The target was a DUF2288 domain-containing protein from Desulfuromonadia.

Target sequence: MALREELAASVDEARWEWMRAHLERGGLIVVAADLDLAWAGERVAADDAATVGGWIESGKLAKPSTEQIAAWDAASDKRFRMLIVSPYILVQEME

Starting antibody Fv, numbered sequentially along each chain: VH: QVQLVQSGAEVKKPGASVKVSCKAFGYTFTIFPMHWVRQAPGQGLEWVGWINRLFNQPNYAQKFQGRVTMTRDTSISTAYMELSRLRSDDTAVYYCARFVAQTKTLAIWGQGTMVTVSS VL: DIQMTQSPSSVSASVGDRVTIACRASESIRNVLNWYQQRPGKAPQLLIYAASSLQSGVPSRFSGSGSGTDFTLTINSLQPEDFATYYCQQSFILPFTFGGGTKLEIK

Structure prediction before any mutation:
Amino acid sequence: MALREELAASVDEARWEWMRAHLERGGLIVVAADLDLAWAGERVAADDAATVGGWIESGKLAKPSTEQIAAWDAASDKRFRMLIVSPYILVQEME
Amino acid sequence: QVQLVQSGAEVKKPGASVKVSCKAFGYTFTIFPMHWVRQAPGQGLEWVGWINRLFNQPNYAQKFQGRVTMTRDTSISTAYMELSRLRSDDTAVYYCARFVAQTKTLAIWGQGTMVTVSS
Amino acid sequence: DIQMTQSPSSVSASVGDRVTIACRASESIRNVLNWYQQRPGKAPQLLIYAASSLQSGVPSRFSGSGSGTDFTLTINSLQPEDFATYYCQQSFILPFTFGGGTKLEIK
């Protein structure tokens, strides 16, 4: 099974409470809604510095902003798509 | 092959600081995420923290928050860990270790730096 | 944090014996479980990653198994150089955590 297919099968759902514990550890990565989570995971896992660096510069991959954290702290039932690409936790807000 | 070489042993008094260096060697060297792990005499291994390459930001285990600073100088392929306000229970061997994403392992370790804190 | 519990804490064995070491995670770490060997005065060395994959250069007498929360390291036909301390370690999520270690001693 190709790595991207394996990662796509590993996408799960997470609550903000669980993710919040990981915020201080530096592994939490917010993935833009228009970027496929499994594809982002594959490039991070492959250590593709050029692609991942480009996404960071364009804001498609970022650490949570203070505004996002405040909004999520206020939304007790907020859910995320989550993909663990150890040691990173890639997350996308669910609408 | 990548090799990590750490600075020599340190003896410090309580309240002092120590800065341990970790220099990477290899003909195909690239900067990987660096982790720091310590081991008190006769004890197990304890994760101290890491530098997240993606956001160029250090992050530390909760018990070290406010006392540890991790930095790097990419021009000389060297990582640093500084621990301040030393206590006797900080006596340990401090290791740098390189994380390898493909295997999700700390595959390459420095030789360790013994830090002894005694009054 | 994910707690890693190793058993036994020590084992005495003879050259040629089979030894099995157990490691339990407090929650699922899928297969993201590594085994390290540490000889006295030396840094840990990677033996097994992804629960069962041998690192390059590691003798085939070492094997690992398990997934989820329960894992084992097996050493078949113990050799003199295998007397060391063994650690399991999860790298699934931060902080990385290690088992308490298993010291393998010559009988």
């Amino acid at each position: 099974m190709a790595l991207r297919e394996e990662l796509a099968a590993s996408v799960d759902e997470a609550r903000w409470e669980w993710m919040r514990a990981h915020l201080e550890r530096g592994g939490l990565i917010v993935v833009a809604a228009d970027l496929d989570l499994a594809w982002a995971g594959e490039r991070v896992a492959a250590d593709d510095a050029a692609t991942v660096g480009g996404w960071i510069e364009s804001g498609k991959l970022a650490k949570p902003s203070t505004e996002q954290i405040a909004a999520w702290d206020a939304a007790s039932d907020k859910r995320f798509r989550m993909l663990i690409v150890s040691p990173y936790i890639l997350v996308q807000e669910m609408e | 092959q990548v090799q990590l070489v750490q600075s020599g042993a340190e003896v410090k008094k309580p309240g002092a600081s120590v800065k341990v260096s970790c220099k990477a060697f290899g003909y195909t060297f690239t900067i990987f995420p660096m982790h720091w792990v310590r081991q008190a005499p006769g004890q197990g291994l304890e994760w101290v923290g890491w530098i997240n390459r993606l956001f160029n930001q250090p992050n530390y285990a909760q018990k070290f928050q406010g006392r540890v600073t991790m930095t790097r100088d990419t021009s000389i392929s060297t990582a640093y860990m500084e621990l301040s306000r030393l206590r006797s229970d900080d006596t340990a061997v401090y290791y740098c270790a390189r994380f390898v994403a493909q295997t999700k392992t700390l595959a390459i370790w420095g030789q360790g730096t013994m830090v002894t804190v005694s009054s | 944090d994910i707690q890693m519990t190793q058993s036994p804490s020590s084992v005495s064995a003879s050259v040629g014996d089979r030894v099995t070491i157990a490691c339990r995670a407090s929650e699922s770490i899928r297969n993201v479980l590594n085994w390290y060997q540490q000889r006295p005065g030396k840094a840990p060395q990677l033996l097994i990653y992804a629960a069962s994959s041998l690192q390059s250069g590691v003798p085939s007498r070492f094997s690992g198994s398990g997934s989820g929360t329960d894992f084992t390291l097996t050493i078949n036909s113990l050799q003199p150089e295998d007397f060391a301390t063994y650690y399991c370690q999860q790298s699934f999520i931060l902080p990385f955590t290690f088992g308490g270690g298993t010291k393998l001693e010559i009988k």

All structures and outcomes below were computed predictions, and none was tested by experiment.

## Design 1: heavy 59 and light 92

The substitutions were N to S at heavy position 59 and F to P at light position 92, and the predicted hold on the target was far looser. Heavy N59 had lain against target R25 and G26 and hydrogen-bonded to the E24 backbone. Light F92 had touched target I84, with a backbone hydrogen bond to S86. The variant could not be placed reliably on the target. Proline may have distorted CDR-L3, but the two effects could not be separated. The start remained the current lead.

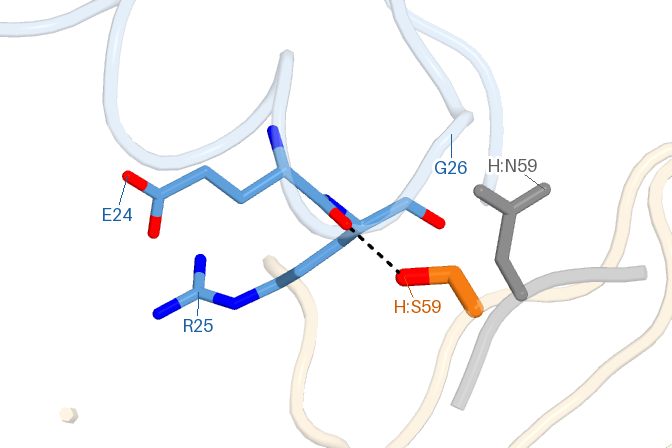
N to S at heavy position 59 beside target E24, R25 and G26, with the old side chain gray, the new one orange and target residues blue. Throughout, dashed lines are the polar contacts of just the one model drawn; only those that persist from model to model count as bonds in the text.

## Design 2: heavy 101

With A to F at heavy position 101, the antibody was predicted to bind about equally well. The CDR-H3 alanine had only grazed target A45, whereas phenylalanine rested on P87 and Y88. The added contact brought no clear benefit, and the current lead was unchanged.

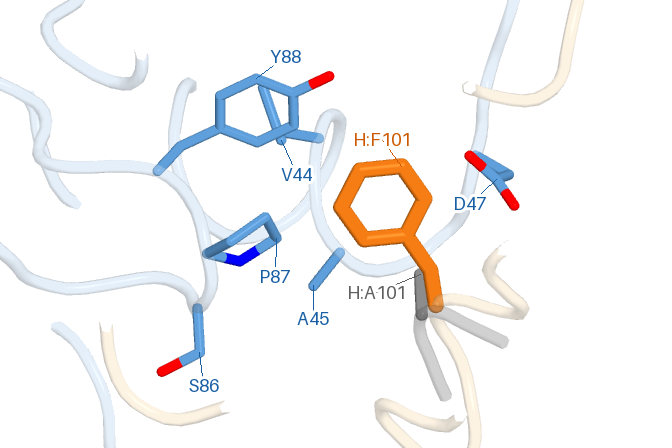
A to F at heavy position 101, with target A45, P87 and Y88.

## Design 3: light 94

The prediction was that L to F at light position 94 weakened binding. Leucine had fitted against target R25 and P87, with its backbone hydrogen-bonded to R25. No dependable binding geometry emerged for phenylalanine, whose rigid ring may have been too bulky there. Leucine was kept.

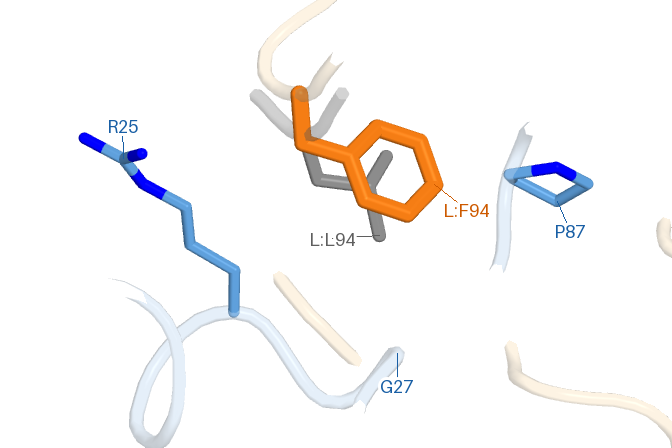
L to F at light position 94, with target R25, G27 and P87.

## Design 4: heavy 53

R to P at heavy position 53 was expected to improve binding. Arginine had formed a salt bridge with target D47, while proline only brushed Y88. Elsewhere, heavy I31 gained contact with target D47, and heavy L54 with target V52. The hydrogen bond from heavy N59 moved from the target's E24 backbone to that of G26, and light F92 lost its bond to target S86. Proline perhaps held CDR-H2 in a shape worth more than the salt bridge. This design became the current lead.

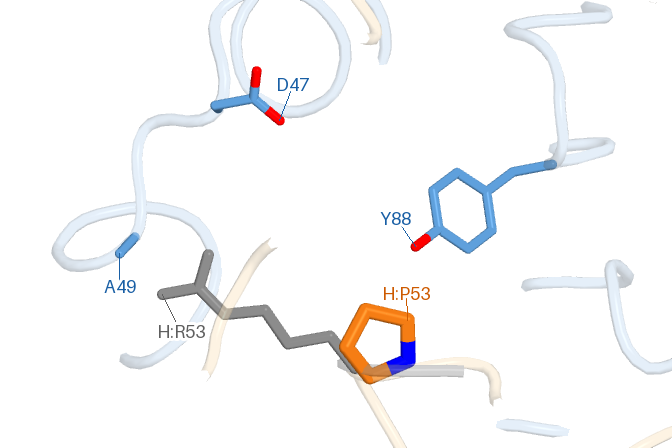
R to P at heavy position 53, with target D47, A49 and Y88.

## Design 5: heavy 102

The substitution was Q to R at heavy position 102, and the modelled hold was neither tighter nor looser. Glutamine had hydrogen-bonded to target D47. Arginine, despite its complementary charge, made no salt bridge there and merely skimmed target A45. The current lead stood.

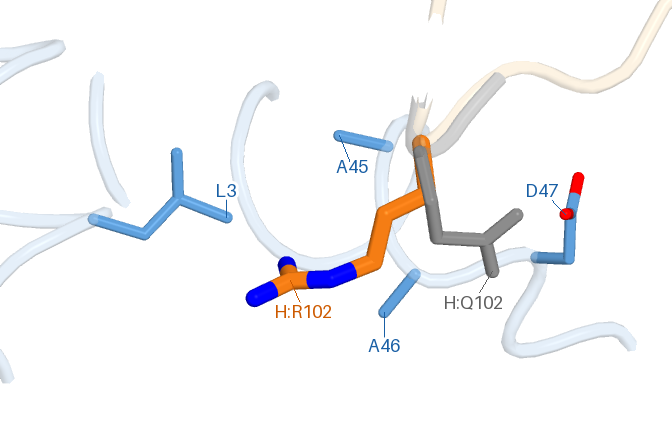
Q to R at heavy position 102, with target A45, A46 and D47.

## Design 6: heavy 59

With N to Y at heavy position 59, computed binding stayed about the same. Tyrosine kept the contacts with target R25 and G26 and reached E24, but gave up asparagine's hydrogen bond to the G26 backbone. Heavy Q57 gained a hydrogen bond to target K63. Gains and losses may have cancelled, and the substitution was not retained.

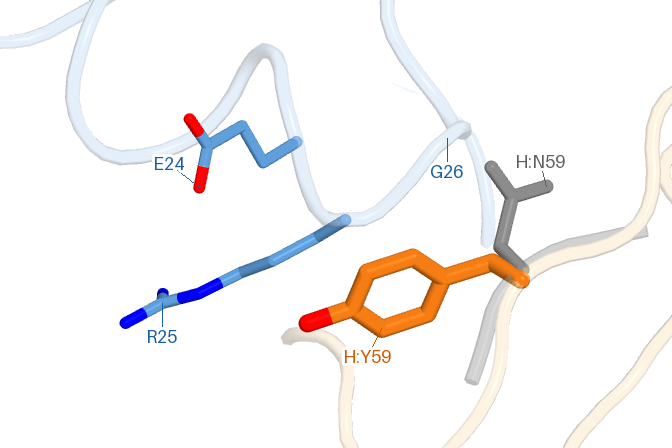
N to Y at heavy position 59, with target E24, R25 and G26.

## Design 7: heavy 52

The prediction was that N to Q at heavy position 52 greatly weakened binding. Asparagine had hydrogen-bonded to the target's G26 backbone and leaned on Y88, but the variant gave no trustworthy complex. Glutamine carries the same amide one carbon farther out, which suggested little tolerance for extra length in this part of CDR-H2. Asparagine stayed.

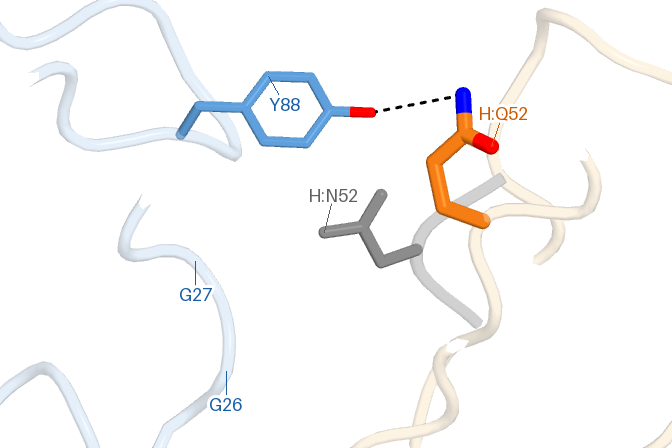
N to Q at heavy position 52, with target G26, G27 and Y88.

## Design 8: light 91

S to L at light position 91 was expected to leave binding much as it was. Both residues hydrogen-bonded to target S86 through their own backbone, which probably explained why the side chain mattered little. The current lead kept serine.

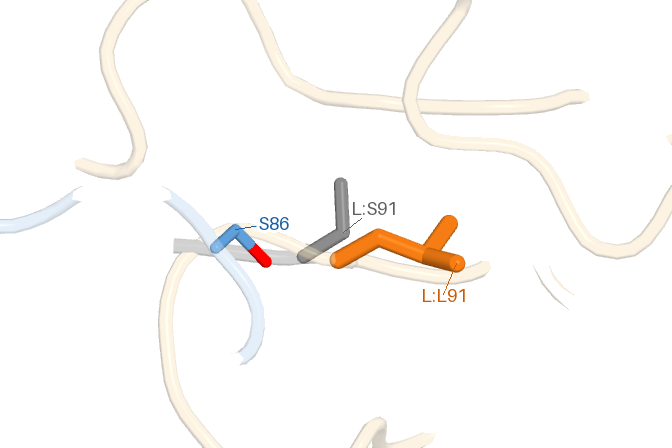
S to L at light position 91, with target S86.

## Design 9: heavy 31 and 99

The substitutions were I to V at heavy position 31 and F to T at heavy position 99, and the predicted hold was essentially unchanged. Valine preserved the contacts with target D47 and A49 and added a backbone hydrogen bond to Y88. Threonine still touched target P87 but, unlike phenylalanine, missed S86.

Heavy P33 also met target Y88, and light R30 formed a salt bridge with target D12. Against these gains, heavy L54, heavy Q102 and light I93 lost their links to target V52, D47 and I84, respectively. The exchange appeared even, and neither substitution was carried forward.

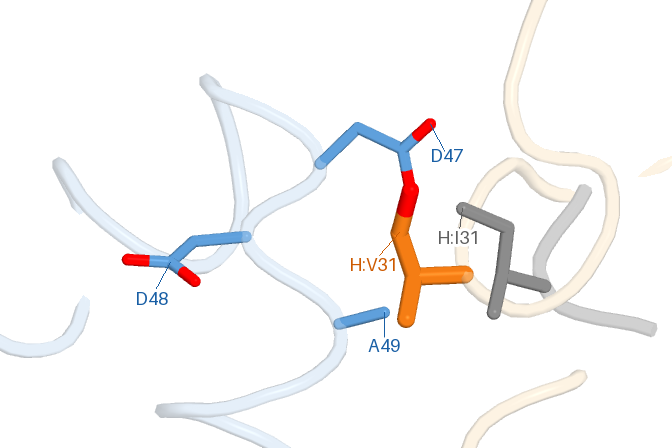
I to V at heavy position 31, with target D47, D48 and A49.

## Design 10: light 93

With I to L at light position 93, the antibody was predicted to bind better. Isoleucine had contacted target W18, H22 and I84, and leucine exchanged W18 for I89. Moving the side-chain branch outward may have improved the fit to the two nonpolar strand residues. Although heavy Q102 lost its hydrogen bond to target D47, this design became the current lead.

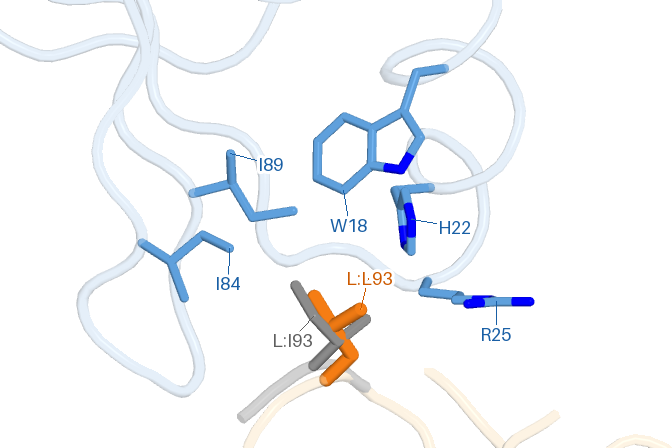
I to L at light position 93, with target W18, H22, I84 and I89.

## Design 11: heavy 54 and light 93

The prediction was that L to W at heavy position 54, together with L to R at light position 93, weakened binding. Tryptophan kept leucine's contacts with target I56 and Y88, added I29, V44, V52 and L61, and hydrogen-bonded to Y88. Arginine lost the packing against target H22, I84 and I89 and brought a positive charge near R25. That loss and repulsion plausibly outweighed the added contacts, although neither substitution was tried alone. Both leucines stayed.

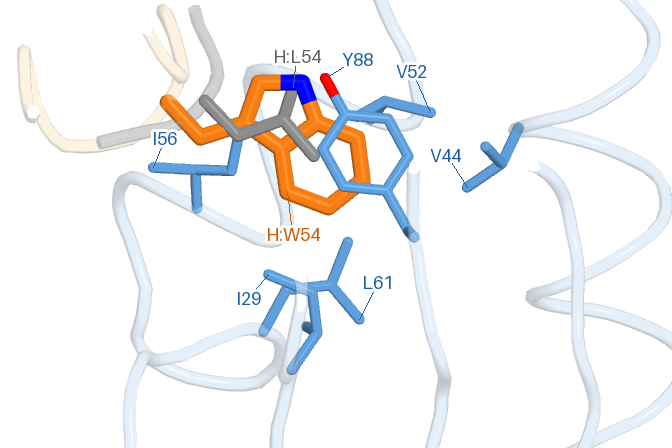
L to W at heavy position 54, with target I29, V44, V52, I56, L61 and Y88.

## Design 12: heavy 57

Q to E at heavy position 57 was expected to leave binding about as it was. Glutamine had scarcely reached target G26 and K63, while glutamate lay against K63 in a salt bridge. The cost of drawing charges out of water may have offset the attraction. The current lead was unchanged.

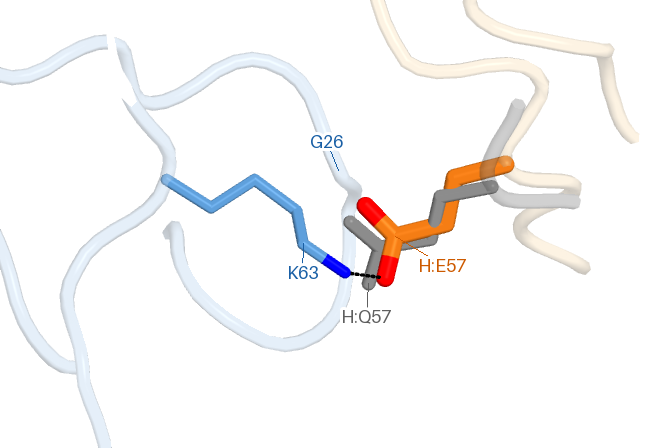
Q to E at heavy position 57, with target G26 and K63.

## Design 13: heavy 31 and 57

The substitutions were I to D at heavy position 31 and Q to E at heavy position 57, and the modelled hold was tighter. Aspartate kept isoleucine's contact with target A49 but not D47, and glutamate again paired with target K63. The heavy A101 backbone gained a hydrogen bond to target D47. Heavy F55 lost contact with target I29 and L61, and heavy N59 lost its bond to target G26.

Since heavy E57 alone had made little difference, heavy D31 seemed to tip the balance, either independently or in combination with it. Both entered the current lead.

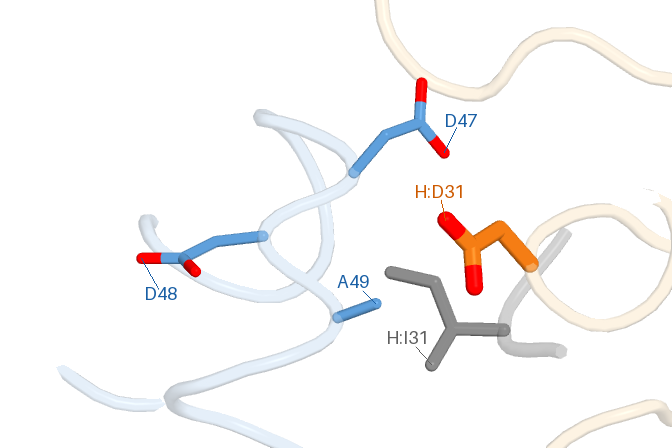
I to D at heavy position 31, with target D47, D48 and A49.

## Design 14: heavy 101

With A to F at heavy position 101, the antibody was now predicted to bind better. Alanine had touched target A45 and bonded to D47 through its backbone, whereas phenylalanine covered V44, A45, P87 and Y88. Heavy F55 regained target I29, heavy E57 settled against target K63, and heavy K104 hydrogen-bonded to the target's S86 backbone. Heavy D31, F32 and W50 lost their links to target A49, D47 and R25, respectively.

In design 2, the same ring had packed against only target P87 and Y88. The intervening substitutions perhaps let it reach the helix residues V44 and A45 as well. This design became the current lead.

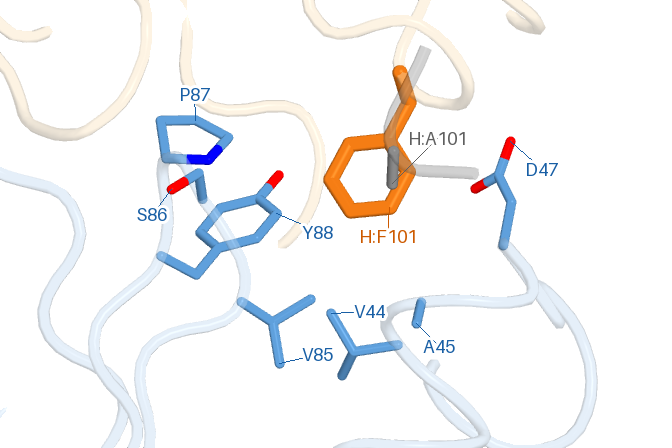
A to F at heavy position 101, with target V44, A45, P87 and Y88.

## Design 15: heavy 52

The prediction was that N to S at heavy position 52 greatly weakened binding. Asparagine by then hardly touched target Y88, while serine hydrogen-bonded to it. Light L93 gained contact with target H22, but heavy F101, heavy K104 and light L94 lost interactions with target V44, S86 and G26, respectively. The local contacts did not explain so large a drop. Since longer and shorter replacements both fared badly, asparagine may have supported the shape of CDR-H2. It was retained.

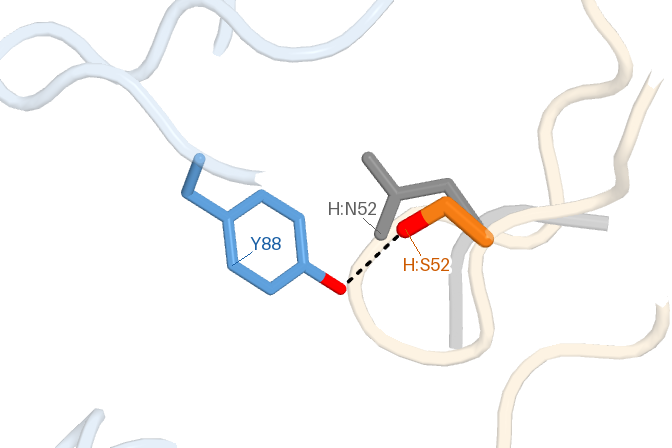
N to S at heavy position 52, with target Y88.

## Final design and target preferences

Design 14 was the best overall and was predicted to bind far better than the start. It carried the substituted residues heavy D31, P53, E57 and F101, and light L93.

Final sequence: VH: QVQLVQSGAEVKKPGASVKVSCKAFGYTFTDFPMHWVRQAPGQGLEWVGWINPLFNEPNYAQKFQGRVTMTRDTSISTAYMELSRLRSDDTAVYYCARFVFQTKTLAIWGQGTMVTVSS VL: DIQMTQSPSSVSASVGDRVTIACRASESIRNVLNWYQQRPGKAPQLLIYAASSLQSGVPSRFSGSGSGTDFTLTINSLQPEDFATYYCQQSFLLPFTFGGGTKLEIK

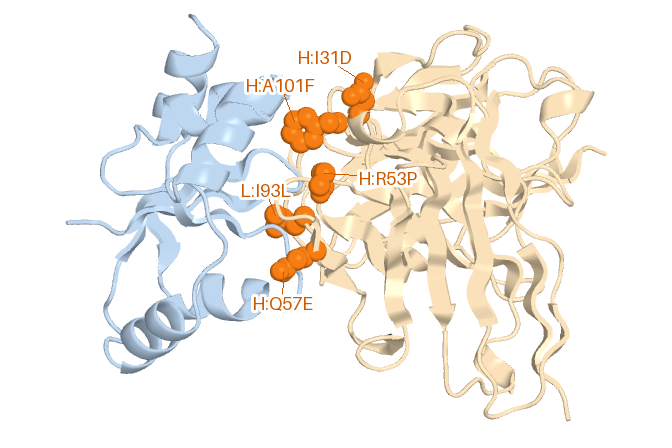
The whole final complex, with the target pale blue, the antibody pale orange and side chains that differ from the start as orange spheres.

The predictions favored aromatic and nonpolar cover around target P87 and Y88, supplied by heavy W50, F99 and F101 and light L94 and F96. Heavy L54 and F55 extended it toward target I29 and I56, while light F92 and L93 covered target I84, with leucine also reaching I89. Acidic side chains at heavy 57 and light 1 paired with target K63 and R25, and heavy K104 and the light F92 backbone hydrogen-bonded to target S86.

They also favored asparagine at heavy 52, proline at heavy 53, and aspartate at heavy 31 alongside heavy E57, although these three made little direct contact. They argued against glutamine or serine at heavy 52 and phenylalanine at light 94, and against two combinations: heavy S59 with light P92, and heavy W54 with light R93. Extra contacts or a new salt bridge did not by themselves ensure stronger predicted binding.